Biochemist: What surface does this binder cover? The target is an EF-hand domain-containing protein from Actinomycetes: MTTSVQLDRTQKRFDLWDINGDGQIDRSDWNAEAERILQAFGEAPGTPAAKQLLDAYLGMWAFFADKAGIDEHTGALTPEQFNHIAEEHILENGGAGFARVVTPTIQAIVELVDVDGDGQVNPAEFKSWLDAIGVRDVNPLEAFAQIDANGDGQLSVEELVQAVRAFHLGEIDVPLLGR

The starting minibinder is: HESEEERRERFRRTARKHAFILRDLIELFENGGPRERAFSIRSARHLVEVAERQGNPLALAEALRALGYLLANQ

Structural biologist: It covers a patch of helices and loops that includes the target's nonpolar F41, V115, A124 and L141, among polar and charged residues such as K127, S128 and D131. The binder meets it with its first two helices. All the structures here are computed, as is every verdict on whether a mutation helps, harms or makes no difference.

Biochemist: What happens with R35K and F39M, both in the binder's second helix?

Structural biologist: R35 lies against the target's L141 and forms a salt bridge with E142, while F39 rests on P123, A124 and L141. Predicted affinity falls sharply, and no reliable pose emerges. Lysine keeps the charge and methionine stays nonpolar, so shape may matter here, though either mutation could be responsible.

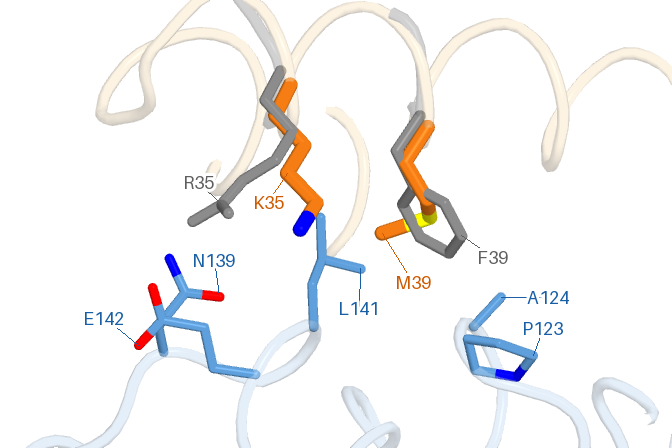
R35K and F39M, laid onto the earlier pose near P123, L141 and E142, with old side chains gray, new ones orange and target residues blue. Throughout, dashed lines are the polar contacts of just the one model drawn; the description keeps to bonds found in a majority of the models.

Biochemist: And R13H with L28E, in the first helix?

Structural biologist: R13 has no consistent partner, and L28 leans on the target's K127. The mutant scores far below the starting design and cannot be placed with confidence. Glutamate might seem a match for a lysine, but it could be costly where leucine supplies nonpolar contact. R13H may also contribute.

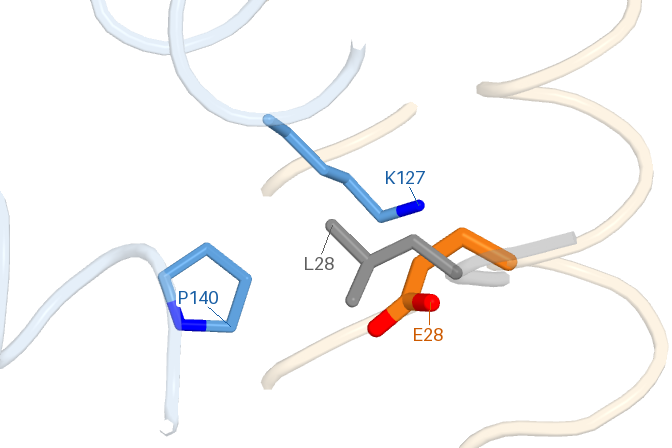
L28E beside the target's K127 and P140.

Biochemist: What about H18F alone?

Structural biologist: H18, in the first helix, sits against the target's V115. Predicted affinity is essentially unchanged. Phenylalanine touches the same valine, suggesting that either ring serves. The starting design remains the running best.

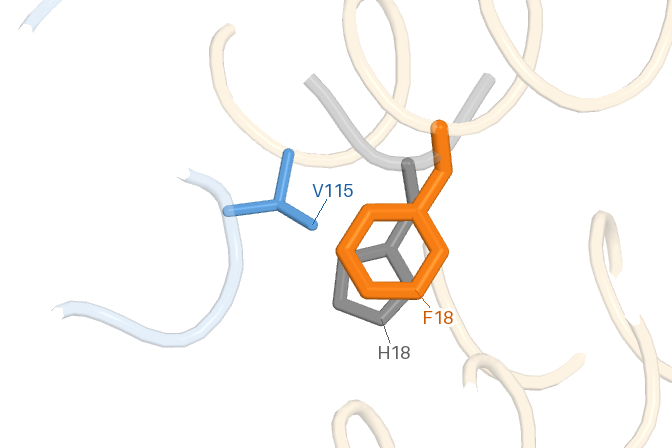
H18F next to the target's V115.

Biochemist: Suppose H18F comes with D24N.

Structural biologist: D24, on the same helix, hydrogen-bonds to the target's S128 and presses against it and D131, putting like charges close together. This mutant comes out ahead in the prediction and becomes the running best, with both mutations kept. F18 still touches V115, while N24 hydrogen-bonds to K127 and fits against K127, S128 and D131. Elsewhere, the binder's R16 gains a hydrogen bond to the backbone of G42, and its E27 loses a salt bridge to R136. Since H18F alone is neutral, D24N is the likely cause: an amide stays polar without repelling D131.

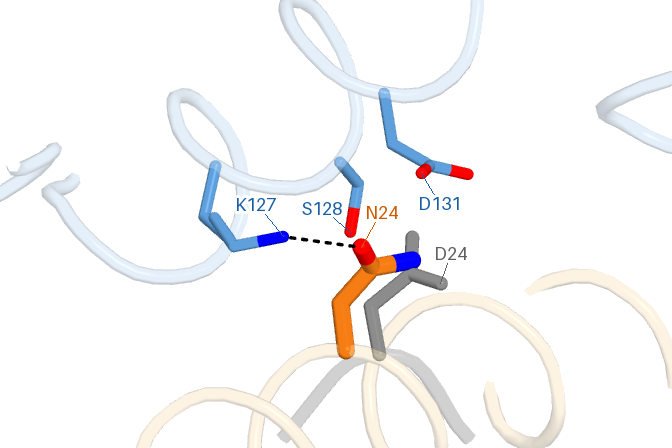
D24N among the target's K127, S128 and D131.

Biochemist: From there, how do I21M and E36D fare?

Structural biologist: I21, in the first helix, contacts the target's V115 and A124. E36, in the second, hydrogen-bonds to N139 and touches L141. Predicted affinity is much lower, with no dependable pose. Methionine may fit less snugly than branched isoleucine, or aspartate may be too short to reach N139.

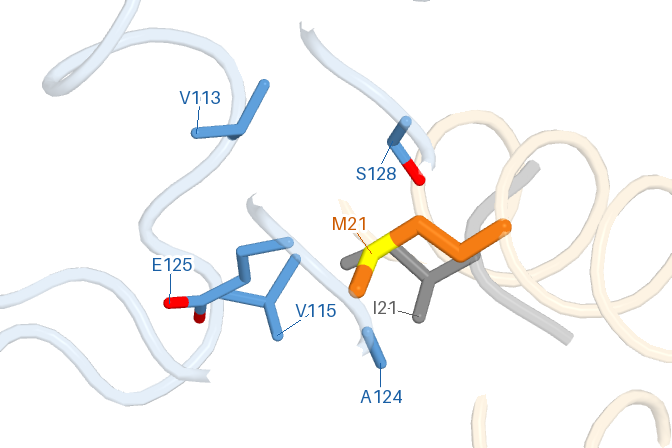
I21M near the target's V115, A124 and E125.

Biochemist: And E36R by itself?

Structural biologist: It replaces that same partner of N139 and L141. The mutant lands far behind in the prediction, again without a credible pose. This isolates position 36: a longer, positive side chain apparently cannot reproduce glutamate's fit, although size and charge cannot be separated.

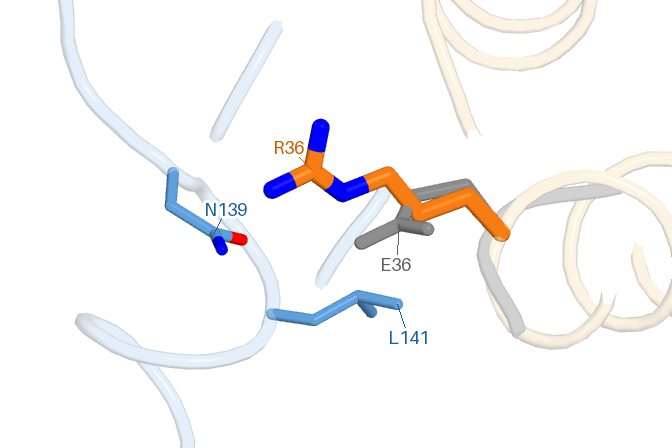
E36R facing the target's N139 and L141.

Biochemist: What does E27W with P34E do?

Structural biologist: E27, in the first helix, now forms a salt bridge with the target's K127 but also lies near the acidic D131. P34, in the second, has no regular contact. Predicted affinity rises, and both mutations enter the running best. W27 spreads over K127, D137 and V138, while E34 stays clear of the target. The binder's R16 settles against G42, and F39 leaves A124. A broad ring and less repulsion may outweigh the lost salt bridge, but replacing proline could also affect the helix, so neither gets sole credit.

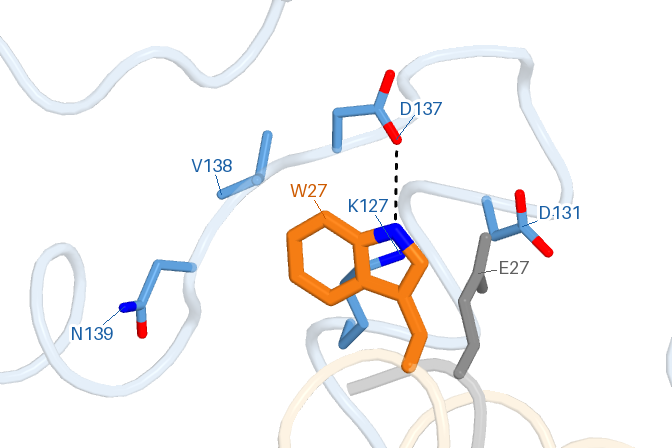
E27W with the target's K127, D131, D137 and V138.

Biochemist: How about L28E paired with E36Q?

Structural biologist: L28 now rests on the target's P140. E36 hydrogen-bonds to N139 and lies along it and L141, close to the negative E142. The prediction puts this mutant far below the running best and yields no trustworthy pose. Any relief from repulsion is evidently not enough. A charge against P140 could be the trouble, or glutamine may be a poor substitute at 36.

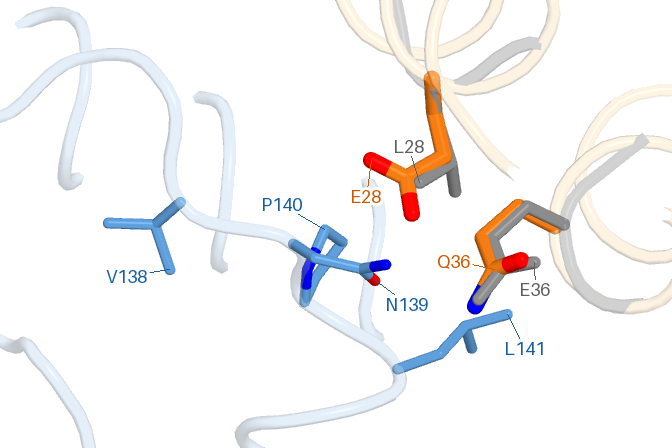
L28E and E36Q, laid onto the earlier pose near the target's N139, P140 and L141.

Biochemist: And L25F with E36S?

Structural biologist: L25, in the first helix, meets the target's A124, and E36 holds N139 and L141. Predicted affinity drops steeply, and the binder's placement is uncertain. Phenylalanine might crowd the alanine, while serine probably lacks glutamate's reach.

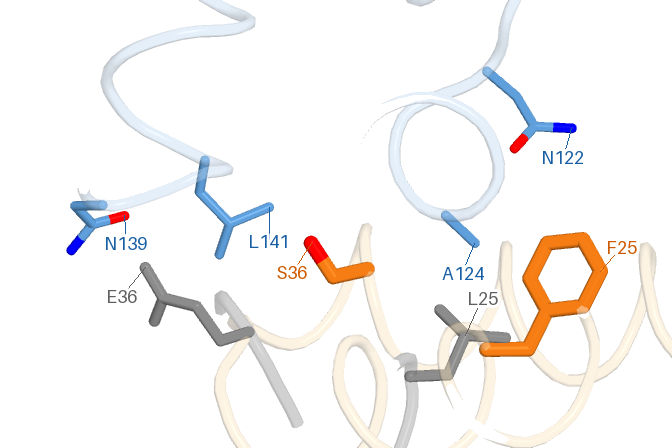
L25F and E36S around the target's A124, N139 and L141.

Biochemist: What if F20T and W27N are combined?

Structural biologist: F20, in the first helix, bridges the target's A40 and F41 on one side and S128, D131 and A132 on the other. W27 covers K127, D137 and V138. This mutant scores far below the running best. T20 hydrogen-bonds to the backbone of A40 and touches F41 but no longer spans the site, and N27 finds no lasting partner. The binder's N24 also loses its bond to K127. Small polar groups seem unable to replace the surface these rings cover.

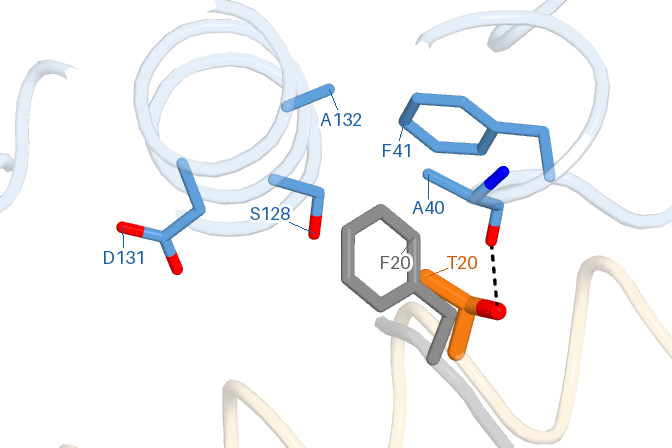
F20T amid the target's A40, F41, S128, D131 and A132.

Biochemist: And F20T with N24M instead?

Structural biologist: F20 is that bridging ring, and N24 hydrogen-bonds to the target's K127 and S128. Predicted affinity is lower. T20 again bonds to the A40 backbone and stays on the F41 side. M24 touches K127, S128 and D131 but cannot make asparagine's hydrogen bonds. Either loss could explain the decline.

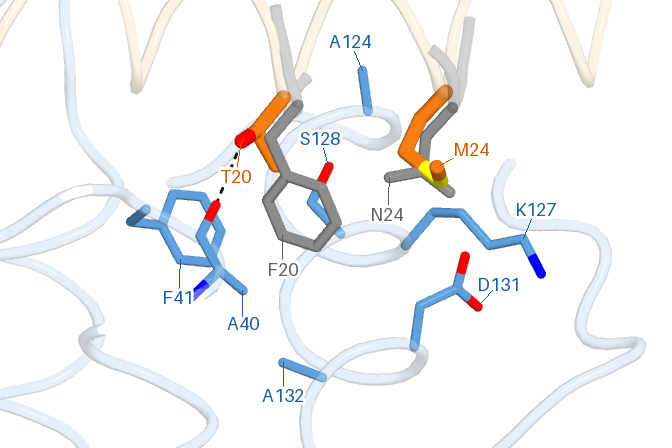
F20T and N24M near the target's A40, F41, K127, S128 and D131.

Biochemist: What comes of R16M with W27Y?

Structural biologist: R16, in the first helix, lies against the target's G42 and bonds to its backbone, while W27 covers K127, D137 and V138. The mutant comes out far behind in the prediction. M16 only grazes G42, and Y27 contacts K127 and P140. A salt bridge that the running best makes from its R13 to the target's E43 also disappears. Methionine lacks arginine's hydrogen-bond donors, and tyrosine offers a smaller ring, so both may contribute.

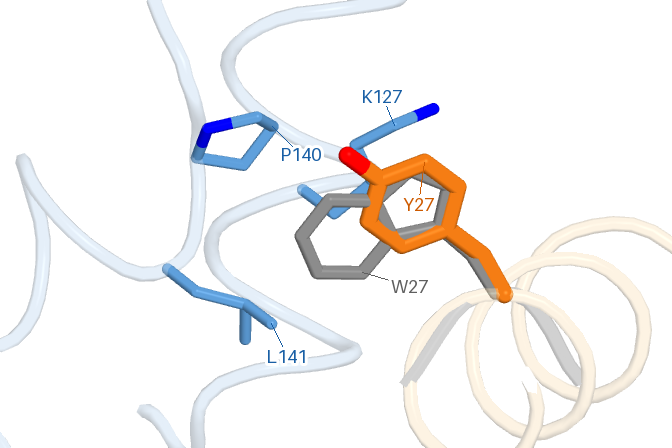
W27Y near the target's K127, P140 and L141, with the old binder laid onto the new pose.

Biochemist: How about R16K and F20L?

Structural biologist: R16 holds the target's G42, and F20 reaches from A40 and F41 across to A132. Predicted affinity falls a long way. K16 hardly reaches G42, L20 retains only F41, and the binder's N24 loses its bond to K127. Keeping a positive charge at 16 and a nonpolar group at 20 appears insufficient without the original shapes.

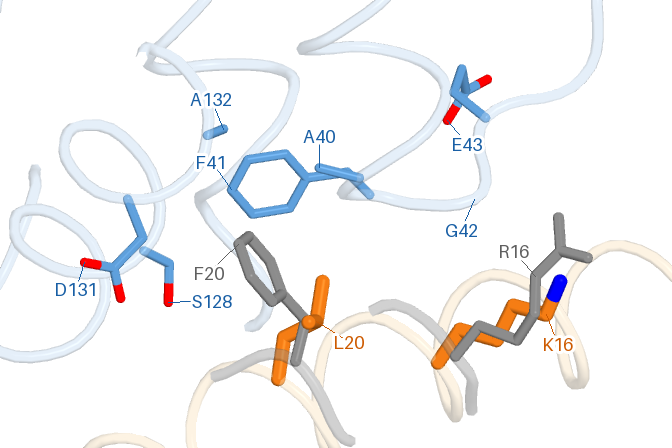
R16K and F20L near the target's F41, G42, S128 and A132.

Biochemist: And R16K with F18R?

Structural biologist: Besides R16 on the target's G42, this alters F18 on V115. Here too, predicted affinity is far lower. K16 has no stable contact, and R18 merely brushes V115. The binder also loses the R13 salt bridge to E43 and a hydrogen bond from K17 to the L112 backbone. Arginine may suit the valine less than a ring does, though the lost hold on G42 could matter as well.

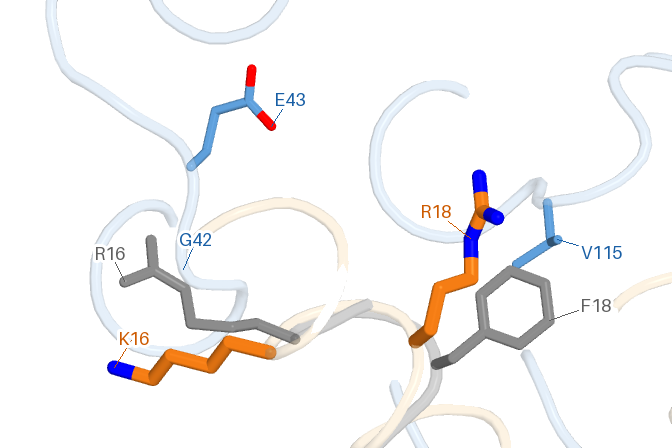
R16K and F18R beside the target's G42, E43 and V115.

Biochemist: What about I21L together with E36N?

Structural biologist: I21 sits on the target's V115 and A124, and E36 on N139 and L141. The mutant scores far below the running best. L21 keeps V115 but trades A124 for E125, while N36 loses the N139 bond and only skims P123 and L141. The binder's R13 and R16 also let go of E43 and G42. Modest changes in branching and length may alter how the whole binder sits.

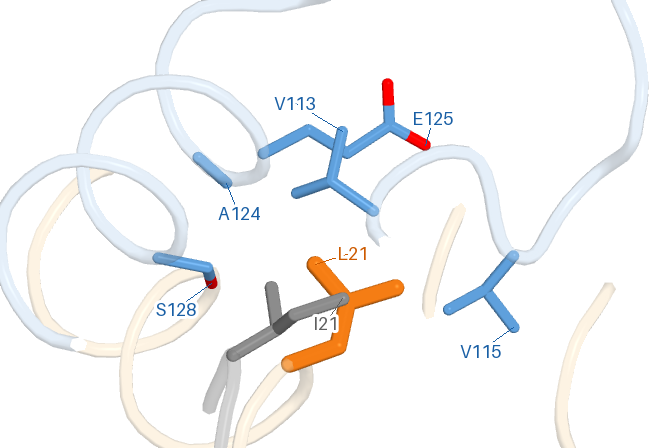
I21L near the target's V115, A124 and E125.

Biochemist: And F39L alone?

Structural biologist: F39 now lies on the target's P123 and L141. Predicted affinity falls. L39 touches N122 instead, and the pose shifts, pulling the binder's R13 from E43 and R16 from G42. The ring probably helps seat the binder, which would explain why shrinking it disturbs distant contacts.

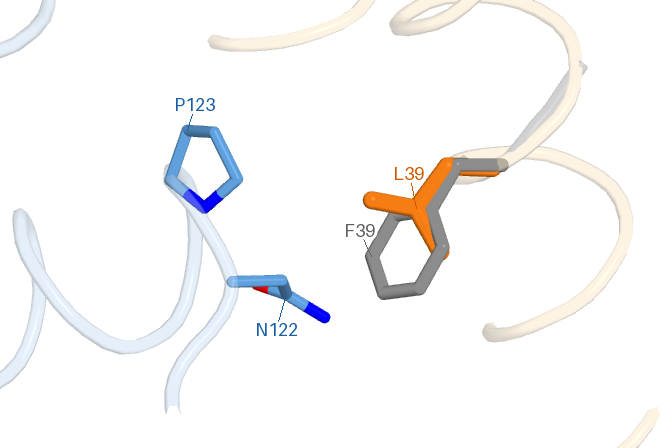
F39L by the target's N122 and P123, with the old binder laid onto the new pose.

Biochemist: What does H46S do?

Structural biologist: H46, in the second helix, hydrogen-bonds to the target's D116. Predicted affinity is higher, so S46 joins the running best. Serine makes no steady contact, while the binder's N24 gains a hydrogen bond to D131. A smaller side chain might let the binder settle better, but the contacts do not clearly explain the gain.

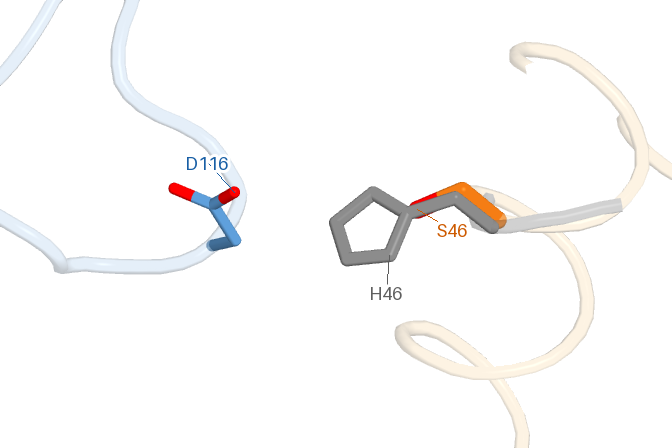
H46S opposite the target's D116.

Biochemist: And K17M with F39W?

Structural biologist: K17, in the first helix, bonds to the backbone of the target's L112 and lies against V115. F39 rests on P123 and L141. This mutant ends up far behind in the prediction, with no convincing pose. Methionine cannot make lysine's hydrogen bond, and tryptophan may be too bulky.

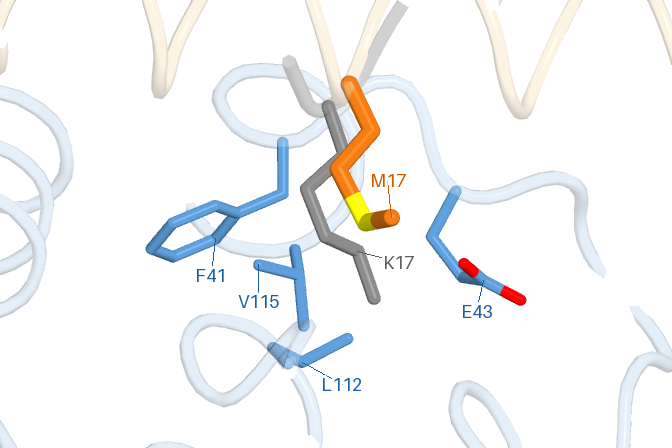
K17M near the target's L112 and V115.

Biochemist: Which design is best overall?

Structural biologist: The one carrying H18F, D24N, E27W, P34E and H46S. Its modelled interface is confident, and its predicted affinity is far above that of the starting design: HESEEERRERFRRTARKFAFILRNLIWLFENGGERERAFSIRSARSLVEVAERQGNPLALAEALRALGYLLANQ

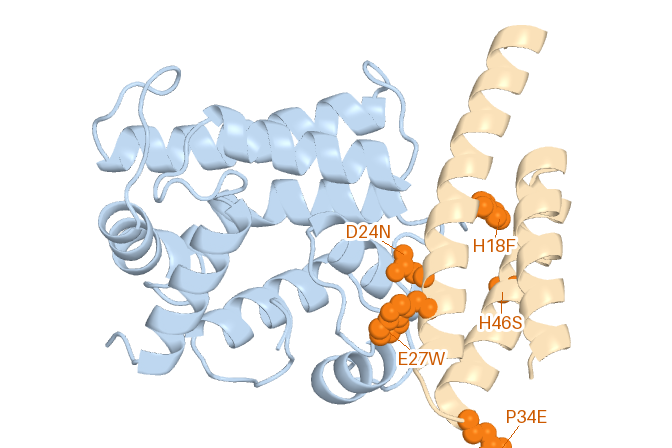
The final complex, with the target pale blue, the binder pale orange and side chains that differ from the start as orange spheres.

Biochemist: So what does this target want from a binder?

Structural biologist: On the binder's first helix, the predictions favor phenylalanine at 20 to span the target's F41 and A132, and neutral asparagine at 24 to hydrogen-bond with K127, S128 and D131. Around them, they favor tryptophan at 27 against K127, aliphatic residues at 21 and 25 on A124, and leucine at 28 on P140. R13, R16 and K17 reach the target's E43 and the backbones of G42 and L112, while either histidine or phenylalanine serves at 18. On the second helix, they favor glutamate at 36 for N139, phenylalanine at 39 for P123 and L141, and serine over histidine at 46.

The clearest things to avoid are aspartate at 24 beside D131, arginine at 36 and leucine at 39. Shrinking the rings at 20 or 27, putting a charge at 28 and replacing R16 also look unfavorable in the predictions, though that evidence comes only from paired mutations.